Supplementary Note: Sequential substitutions in a 64-residue minibinder modelled against a Cellvibrionaceae monooxygenase

The target was a monooxygenase from Cellvibrionaceae; the sequence used may be a single domain of it. Structures and outcomes alike came from a computational model and not from experiment, so whether any of these designs binds is unknown.

Target sequence: MSELQGNNIVSAKLIWGEEAEIISEVMMDKVPGLVVEDNESYLSLTVDGKDLEFDMNEIAEEMGHAYSVGKFLAVLTTYKGDIDVGDDSVSIRVFNPEKETV
Starting design: SIETVFIELSNGERYRLEYDKFTRRLGIYIFVRGRWRKIAAAGPYDSLTRDEMIRIFEDIILNN

A model of the two together, with the target as the first chain:
Amino acid sequence: MSELQGNNIVSAKLIWGEEAEIISEVMMDKVPGLVVEDNESYLSLTVDGKDLEFDMNEIAEEMGHAYSVGKFLAVLTTYKGDIDVGDDSVSIRVFNPEKETV
Amino acid sequence: SIETVFIELSNGERYRLEYDKFTRRLGIYIFVRGRWRKIAAAGPYDSLTRDEMIRIFEDIILNN
């Protein structure tokens, strides 16, 4: 099991609700291979070997109202990856220490 | 205050877990090429024991 997970996994867990559902739909259209799992308390977004870039403007368009990085970070309960918080985006990038051996 | 746990895996990877009681967030850092790099976070948690911090680390890093 653990050997199959790999160090290339990027993941985010969003508080269950309308925001998380809209965000997951935006990301499913954008990221081939994204797996979305609905758990009791959160939606889990997972992908192998790809970055997750959450664009607040794309999300706002689907919500029909303004949406900020601050509001996104409040919904993002858990993540794995190298996070980069910008003015209008949050990116969680692949980080694999095994590939850092060079 | 910050509660800290250090973990070394059998493969030599070294991790540092930090639970900040003020922010109520757990941060997970790996030691790579002389630096600690933050590679995960979770929360909020109203409280965490050291055993709970380790369990969360296992769930995110080892069982993810």
């Amino acid at each position: 099991m653990s050997e199959l997970q790999g160090n290339n996994i990027v993941s985010a867990k969003l508080i269950w609700g309308e925001e998380a559902e809209i965000i997951s739909e935006v990301m499913m259209d954008k990221v081939p291979g994204l797996v979305v799992e609905d758990n009791e308390s959160y939606l889990s977004l997972t992908v192998d070997g790809k970055d997750l870039e959450f664009d607040m403007n794309e999300i706002a368009e689907e919500m029909g109202h303004a949406y900020s990085v601050g509001k996104f970070l409040a919904v993002l309960t858990t993540y794995k990856g190298d996070i980069d918080v910008g003015d209008d985006s949050v990116s969680i990038r692949v980080f694999n220490p095994e590939k850092e051996t060079v | 205050s910050i509660e800290t746990v250090f973990i070394e895996l059998s493969n030599g990877e070294r991790y540092r877990l930090e639970y900040d009681k003020f922010t109520r967030r757990l941060g997970i850092y790996i030691f790579v090429r002389g630096r600690w790099r933050k590679i995960a976070a979770a929360g909020p948690y109203d409280s965490l024991t050291r055993d709970e911090m380790i369990r969360i680390f296992e769930d995110i890093i080892l069982n993810n």

The starting minibinder was modelled against target strand residues Thr77 to Asp82 and the loop around Phe95 to Glu100. Binder strand 4 paired with the target strand: the backbones of Ile39, Ala41 and Gly43 hydrogen-bonded to those of Gly81, Tyr79 and Thr77. Arg37 formed a salt bridge with target Asp82 and lay against Phe95, which Ile30, Val32 and Ile39 also contacted. Arg25, on strand 3, hydrogen-bonded to the backbone of Thr77. Ile60 and Ile61, on the helix, covered Lys80, and Ile60 also reached Thr78. Each mutant below was built from the current lead, which at first was this design.

1. Mutant 1 carried Arg25Asp and Ile39Val, and was inferior to the starting design by the score. Arg25 had bonded to the backbone of target Thr77, while Ile39 had paired with Gly81 and touched Phe95. Neither new residue could be placed reliably. Asp reverses the charge at position 25 and Val is smaller than Ile, but the pair cannot show which change mattered. The starting design remained the current lead.

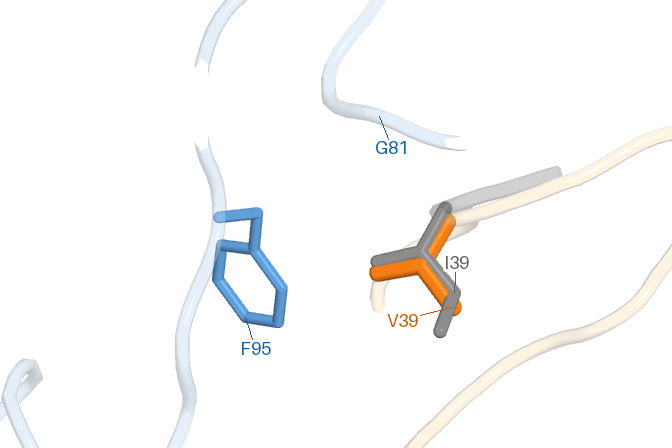
Close-up of Ile39Val with target residues Gly81 and Phe95; the old side chain is gray, the new one orange and the target's residues blue. These views use one predicted model apiece and draw its polar contacts as dashes; only those that persist from model to model count as bonds in the text.

2. In mutant 2, Glu13Asp on strand 2 was combined with Leu62Ala on the helix; the modelled interface deteriorated relative to the current lead, which was kept. Glu13 had made only marginal contact with target Asn7 and Pro97, and the shorter Asp held no lasting contact. Leu62 did not touch the target before or after. The small change in contacts does not explain the result, although Ala62 may have weakened packing within the binder itself.

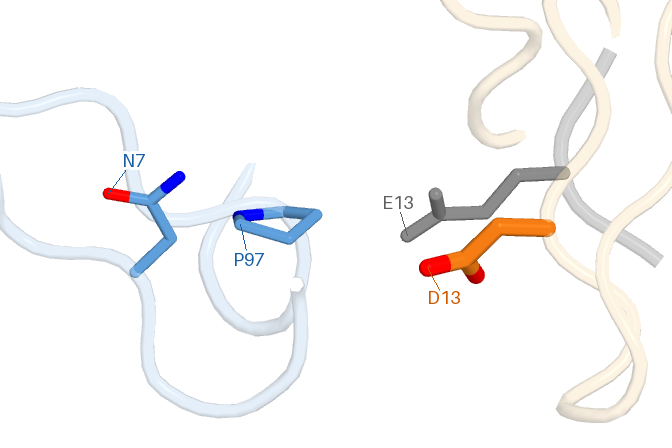
Close-up of Glu13Asp with target residues Asn7 and Pro97.

3. Mutant 3 joined Arg37Gln to Ala41Tyr, both on strand 4, and came out behind in the prediction. Gln37 still touched target Phe95 but lost the salt bridge with Asp82, as expected for an uncharged side chain. Tyr41 kept the backbone pairing with Tyr79 and added contacts with Thr77 and Thr78, plus a hydrogen bond to the backbone of Leu76. Those extra contacts evidently did not compensate. The starting design stayed the current lead.

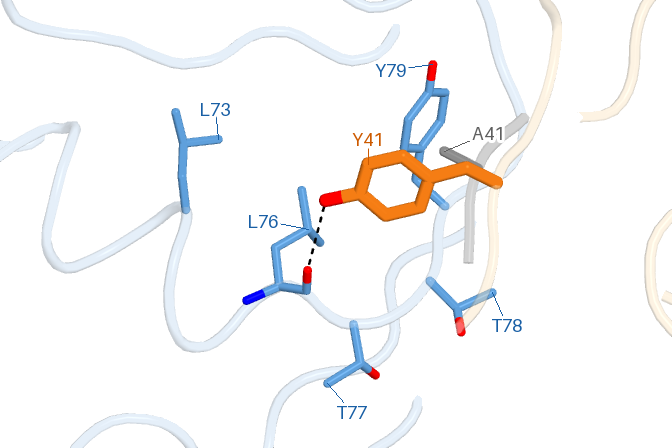
Close-up of Ala41Tyr with target residues Leu73, Leu76, Thr77, Thr78 and Tyr79.

4. The substitutions in mutant 4 were Arg25Glu and Ala40Val, and the calculation strongly disfavored them against the current lead, which did not change. Arg25 had bonded to the backbone of Thr77; Ala40 had only grazed target Tyr79, Lys80 and Gly81. Neither replacement was confidently placed. Val adds bulk where Ala sat close to the target strand, and Glu reverses a charge; either could have contributed.

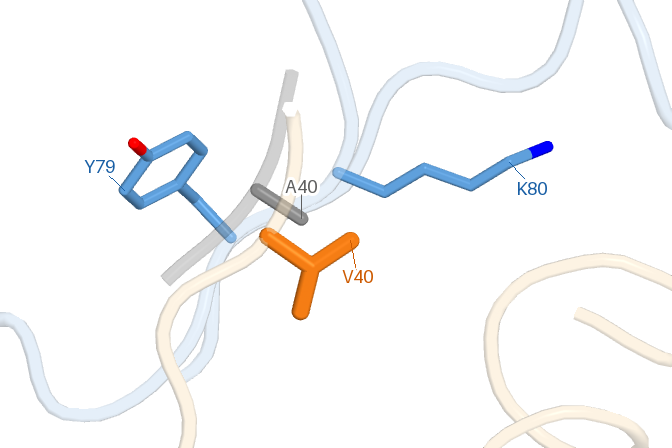
Close-up of Ala40Val with target residues Tyr79 and Lys80.

5. Mutant 5 paired Val32Ile with Ile39Val and was inferior to the current lead by the score. Ile32 still lay against target Phe95 and Glu100, and Val39 retained both its backbone pairing with Gly81 and its contact with Phe95. Elsewhere, Glu13 gained contact with Pro97 and Arg33 a salt bridge with Glu100. The listed contacts therefore do not account for the loss. The starting design was carried forward again.

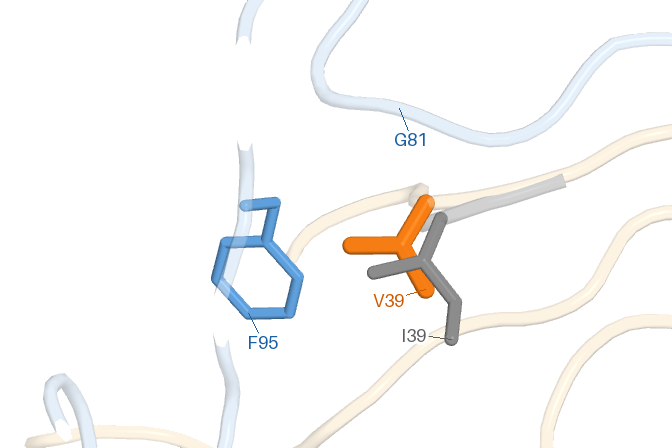
Close-up of Ile39Val, here made alongside Val32Ile, with target residues Gly81 and Phe95.

6. Ile60Trp on the helix and Asn63His in the following loop made up mutant 6, whose modelled interface deteriorated greatly. Ile60 had covered target Thr78 and Lys80, whereas Asn63 had no lasting contact. The model gave no dependable position for either new side chain. Trp is much larger than Ile and may not have fitted the same space, though His63 could also have played a part. The current lead was unchanged.

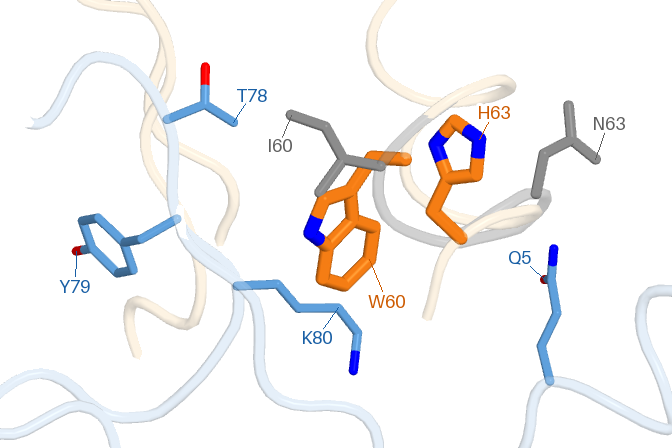
Close-up of Ile60Trp and Asn63His, laid onto the earlier design's pose, with target residues Gln5, Thr78, Tyr79 and Lys80.

7. Mutant 7, with Arg37Asn and Ala40Met, fell far behind the current lead in the prediction. The original Arg37 had bridged to target Asp82 and rested on Phe95, and Ala40 had made slight contact with Tyr79, Lys80 and Gly81. Asn is shorter and uncharged, so it could not replace the salt bridge; Met is far bulkier than Ala. With neither residue reliably placed, their effects cannot be separated. The starting design was retained.

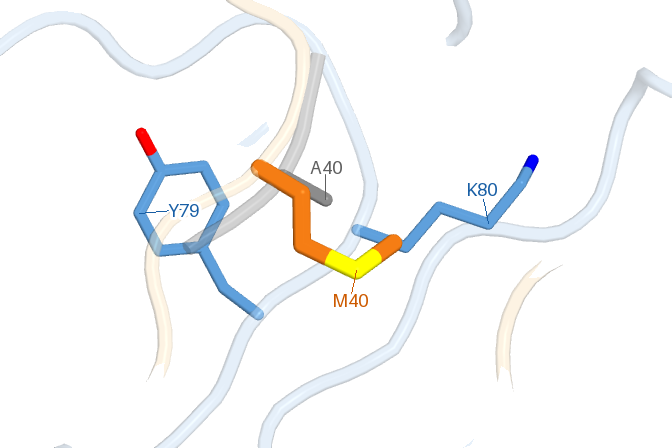
Close-up of Ala40Met, laid onto the earlier design's pose, with target residues Tyr79 and Lys80.

8. For mutant 8, Leu was introduced at two strand 4 positions, Arg37Leu and Ala40Leu, and the calculation disfavored the result by a wide margin. Leu37 could contribute no charge opposite target Asp82, and Leu40 placed a larger side chain beside Tyr79, Lys80 and Gly81. No trustworthy placement emerged for either. Loss of charge and added bulk are both plausible causes. The current lead stood.

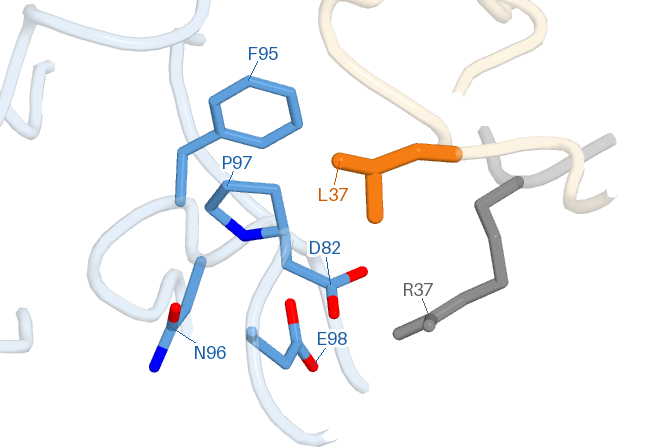
Close-up of Arg37Leu with target residues Asp82, Phe95, Asn96, Pro97 and Glu98.

9. Mutant 9 brought in two aromatic residues, Arg25Phe and Ala40Tyr, and was far inferior to the current lead by the score. Phe25 cannot form the side-chain hydrogen bond that Arg25 had made to the backbone of target Thr77, and Tyr40 is much larger than the Ala it replaced. Neither was modelled with confidence, so the contacts do not assign the loss to one position. The starting design was kept.

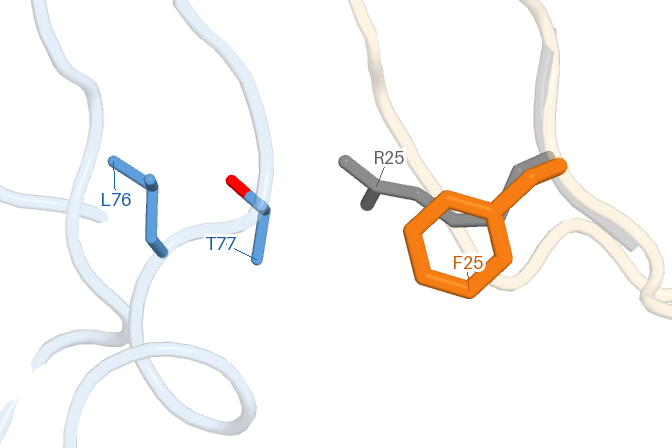
Close-up of Arg25Phe, laid onto the earlier design's pose, with target residues Leu76 and Thr77.

10. Val32Ala and Ala40Lys defined mutant 10, and with them the modelled interface became much worse than that of the current lead, which was retained. Val32 had touched target Phe95 and Glu100; Ala offers less nonpolar surface for the Phe95 ring. Lys40 introduced a long, positively charged side chain near target Lys80, where repulsion was possible. Neither residue was placed dependably, leaving the two contributions unresolved.

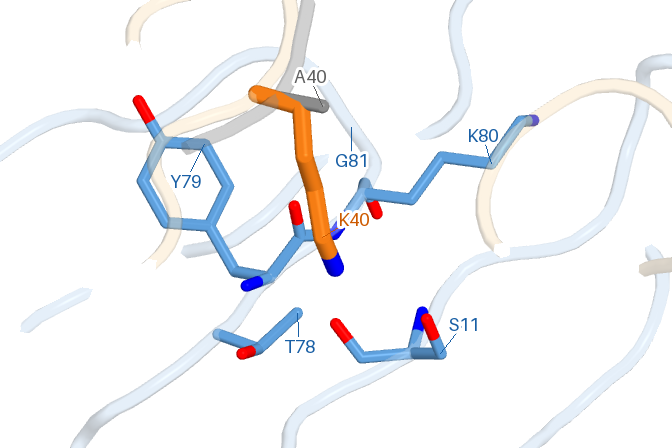
Close-up of Ala40Lys, laid onto the earlier design's pose, with target residues Ser11, Thr78, Tyr79, Lys80 and Gly81.

11. Mutant 11 combined Lys38Ala on strand 4 with Leu62Ile on the helix, and it came out behind the current lead in the prediction. Lys38 had lightly touched target Tyr79, Gly81 and Asp82, contacts that the short Ala no longer made. Losing a positive charge near Asp82 may have been unfavorable. Residue 62 stayed clear of the target in both designs, so its contribution is unknown. The starting design remained in place.

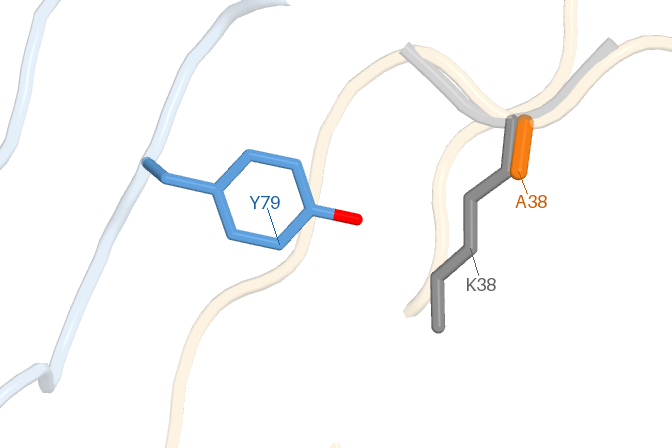
Close-up of Lys38Ala with target residue Tyr79.

12. Two helix substitutions, Ile60Leu and Ile61Val, gave mutant 12, which was essentially level with the current lead by the score and did not replace it. Leu60 kept the contacts with target Thr78 and Lys80. Val61 made only faint contact with Gly6 and Lys80, and Glu13 newly touched Pro97. Exchanging nonpolar side chains of similar size plausibly preserved the character of this surface.

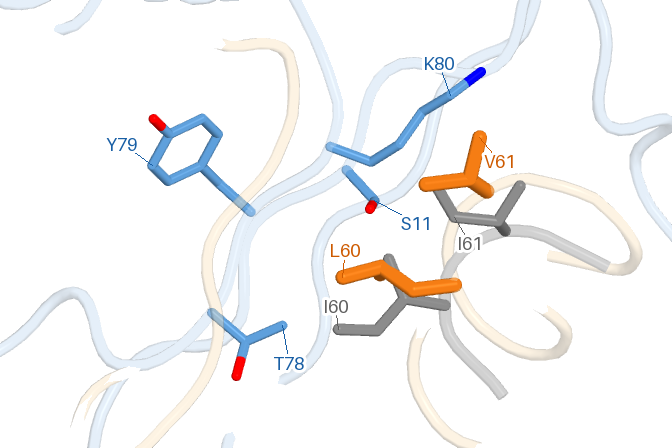
Close-up of Ile60Leu and Ile61Val with target residues Ser11, Thr78, Tyr79 and Lys80.

13. Mutant 13 contained Ala42Leu and Ile60Gln, and was heavily disfavored by the calculation. Ala42 and Ile60 had both rested against target Thr78, with Ile60 also on Lys80. Leu42 was bulkier, while Gln60 exchanged a nonpolar side chain for a polar one. Since neither had a reliable position, either change could underlie the loss. The current lead was again the starting design.

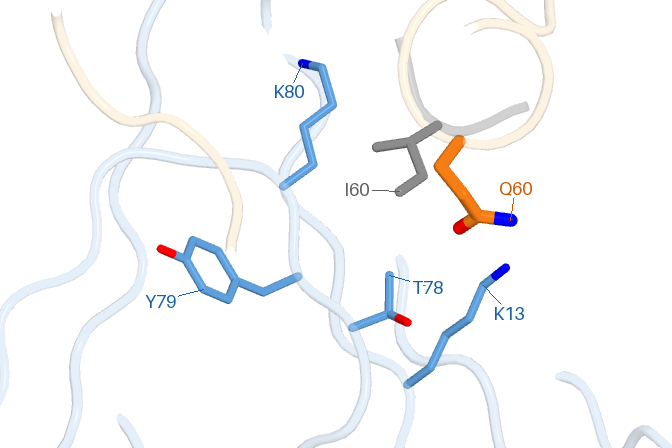
Close-up of Ile60Gln, laid onto the earlier design's pose, with target residues Lys13, Thr78, Tyr79 and Lys80.

14. With Arg25Tyr and Asn64Ser, mutant 14 was practically indistinguishable from the current lead in the prediction, and the lead was not replaced. Tyr25 lost the hydrogen bond to the backbone of target Thr77 and kept only marginal contact with that residue. Ser64 still brushed Ile9 and Lys80 but no longer Ser11. The Arg25 bond may therefore have been dispensable, unless the change at position 64 offset its loss.

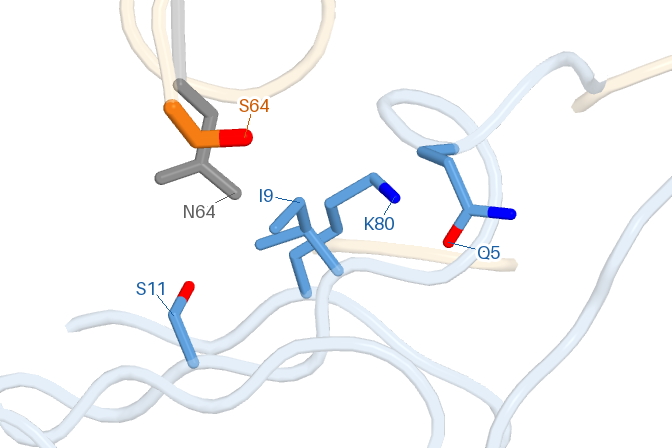
Close-up of Asn64Ser with target residues Gln5, Ile9, Ser11 and Lys80.

15. Mutant 15 carried Arg37Gln and Ala41Gly, and its modelled interface improved on the starting design, making it the current lead. Gln37 hydrogen-bonded to target Asp82 and still touched Phe95. Gly41 gave up side-chain contact with Tyr79 but kept the backbone pairing. Glu13 also gained a hydrogen bond to Gln5. Mutant 3 had the same Gln37 with Tyr41, so in that background Gly was preferred to Tyr at position 41, possibly because it is smaller.

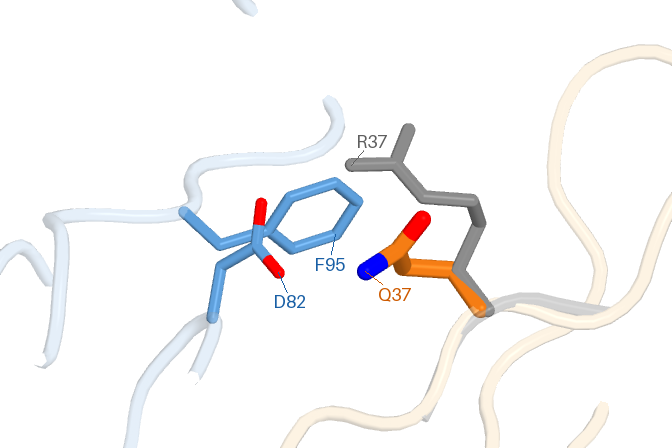
Close-up of Arg37Gln with target residues Asp82 and Phe95.

16. Built on the new lead, mutant 16 introduced Ala40Trp and Ile60His and was far inferior to it by the score. Trp40 put a large aromatic side chain where Ala had just touched target Tyr79, Lys80 and Gly81. His60 replaced the nonpolar Ile that had covered Thr78 and Lys80. Neither was confidently positioned; excess bulk and lost nonpolar character are possible reasons. Mutant 15 remained the current lead.

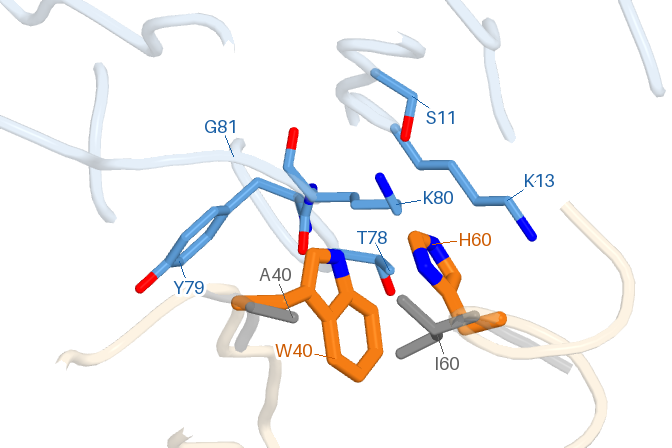
Close-up of Ala40Trp and Ile60His, laid onto the earlier design's pose, with target residues Ser11, Lys13, Thr78, Tyr79, Lys80 and Gly81.

17. Mutant 17 changed Arg33Asn and returned position 37 to its original residue through Gln37Arg; it came out far ahead of mutant 15 in the prediction and became the current lead. Asn33 exchanged contact with target Glu100 for a hydrogen bond to the backbone of Pro97. Arg37 regained the salt bridge with Asp82, kept Phe95 and bonded to the backbone of Asn96. Arg35 gained a hydrogen bond to Thr101, while Arg25 lost its bond to Thr77. Restored charge pairing probably helped, but the two substitutions were not separated.

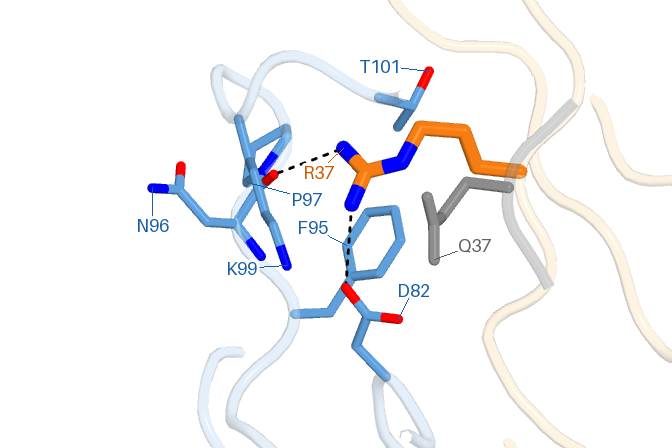
Close-up of Gln37Arg with target residues Asp82, Phe95, Asn96, Pro97, Lys99 and Thr101.

Mutant 17 was the best design overall, far ahead of the starting design in the prediction. It differed from that design only by Arg33Asn and Ala41Gly.

Final design: SIETVFIELSNGERYRLEYDKFTRRLGIYIFVNGRWRKIAGAGPYDSLTRDEMIRIFEDIILNN

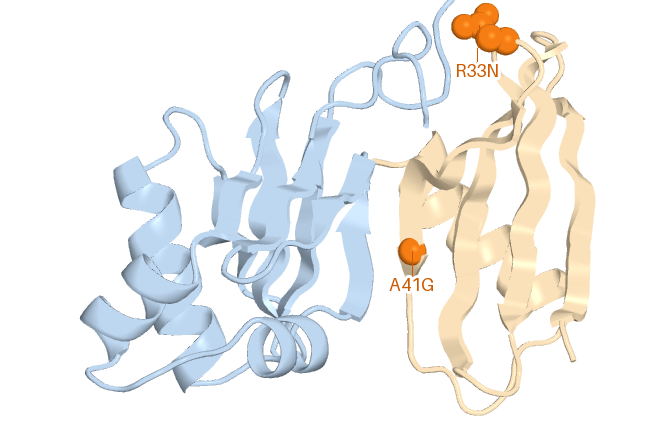
The whole final complex, with the target pale blue, the binder pale orange and the side chains that differ from the start shown as orange spheres.

What this target wants from a binder, as far as the predictions go, is a strand paired with residues 77 to 81, flanked by a nonpolar helix face and a positive charge. At positions 39, 41 and 43 the backbone carries the pairing. Small residues were favored along this strand: Gly41 outperformed Tyr41 beside Gln37, and every larger side chain tried at position 40 accompanied a large loss, though always with a second substitution. Ala42 is best left small, on the weaker evidence of one paired test.

Position 37 favors Arg, which can pair with target Asp82 and contact Phe95; Gln was tolerated beside Gly41. Ile30, Val32 and Ile39 supply nonpolar contact with Phe95, and both mutants with Val39 scored worse, each alongside another change. Position 60 needs a medium-sized nonpolar residue: Leu was accepted with Val61, whereas Trp, Gln and His all appeared in strongly disfavored pairs. Asn33 is promising for its bond to the Pro97 backbone, but its own effect was not isolated. At position 25 the Arg bond seems dispensable, yet acidic residues and Phe are best avoided there, with the same caution about paired changes.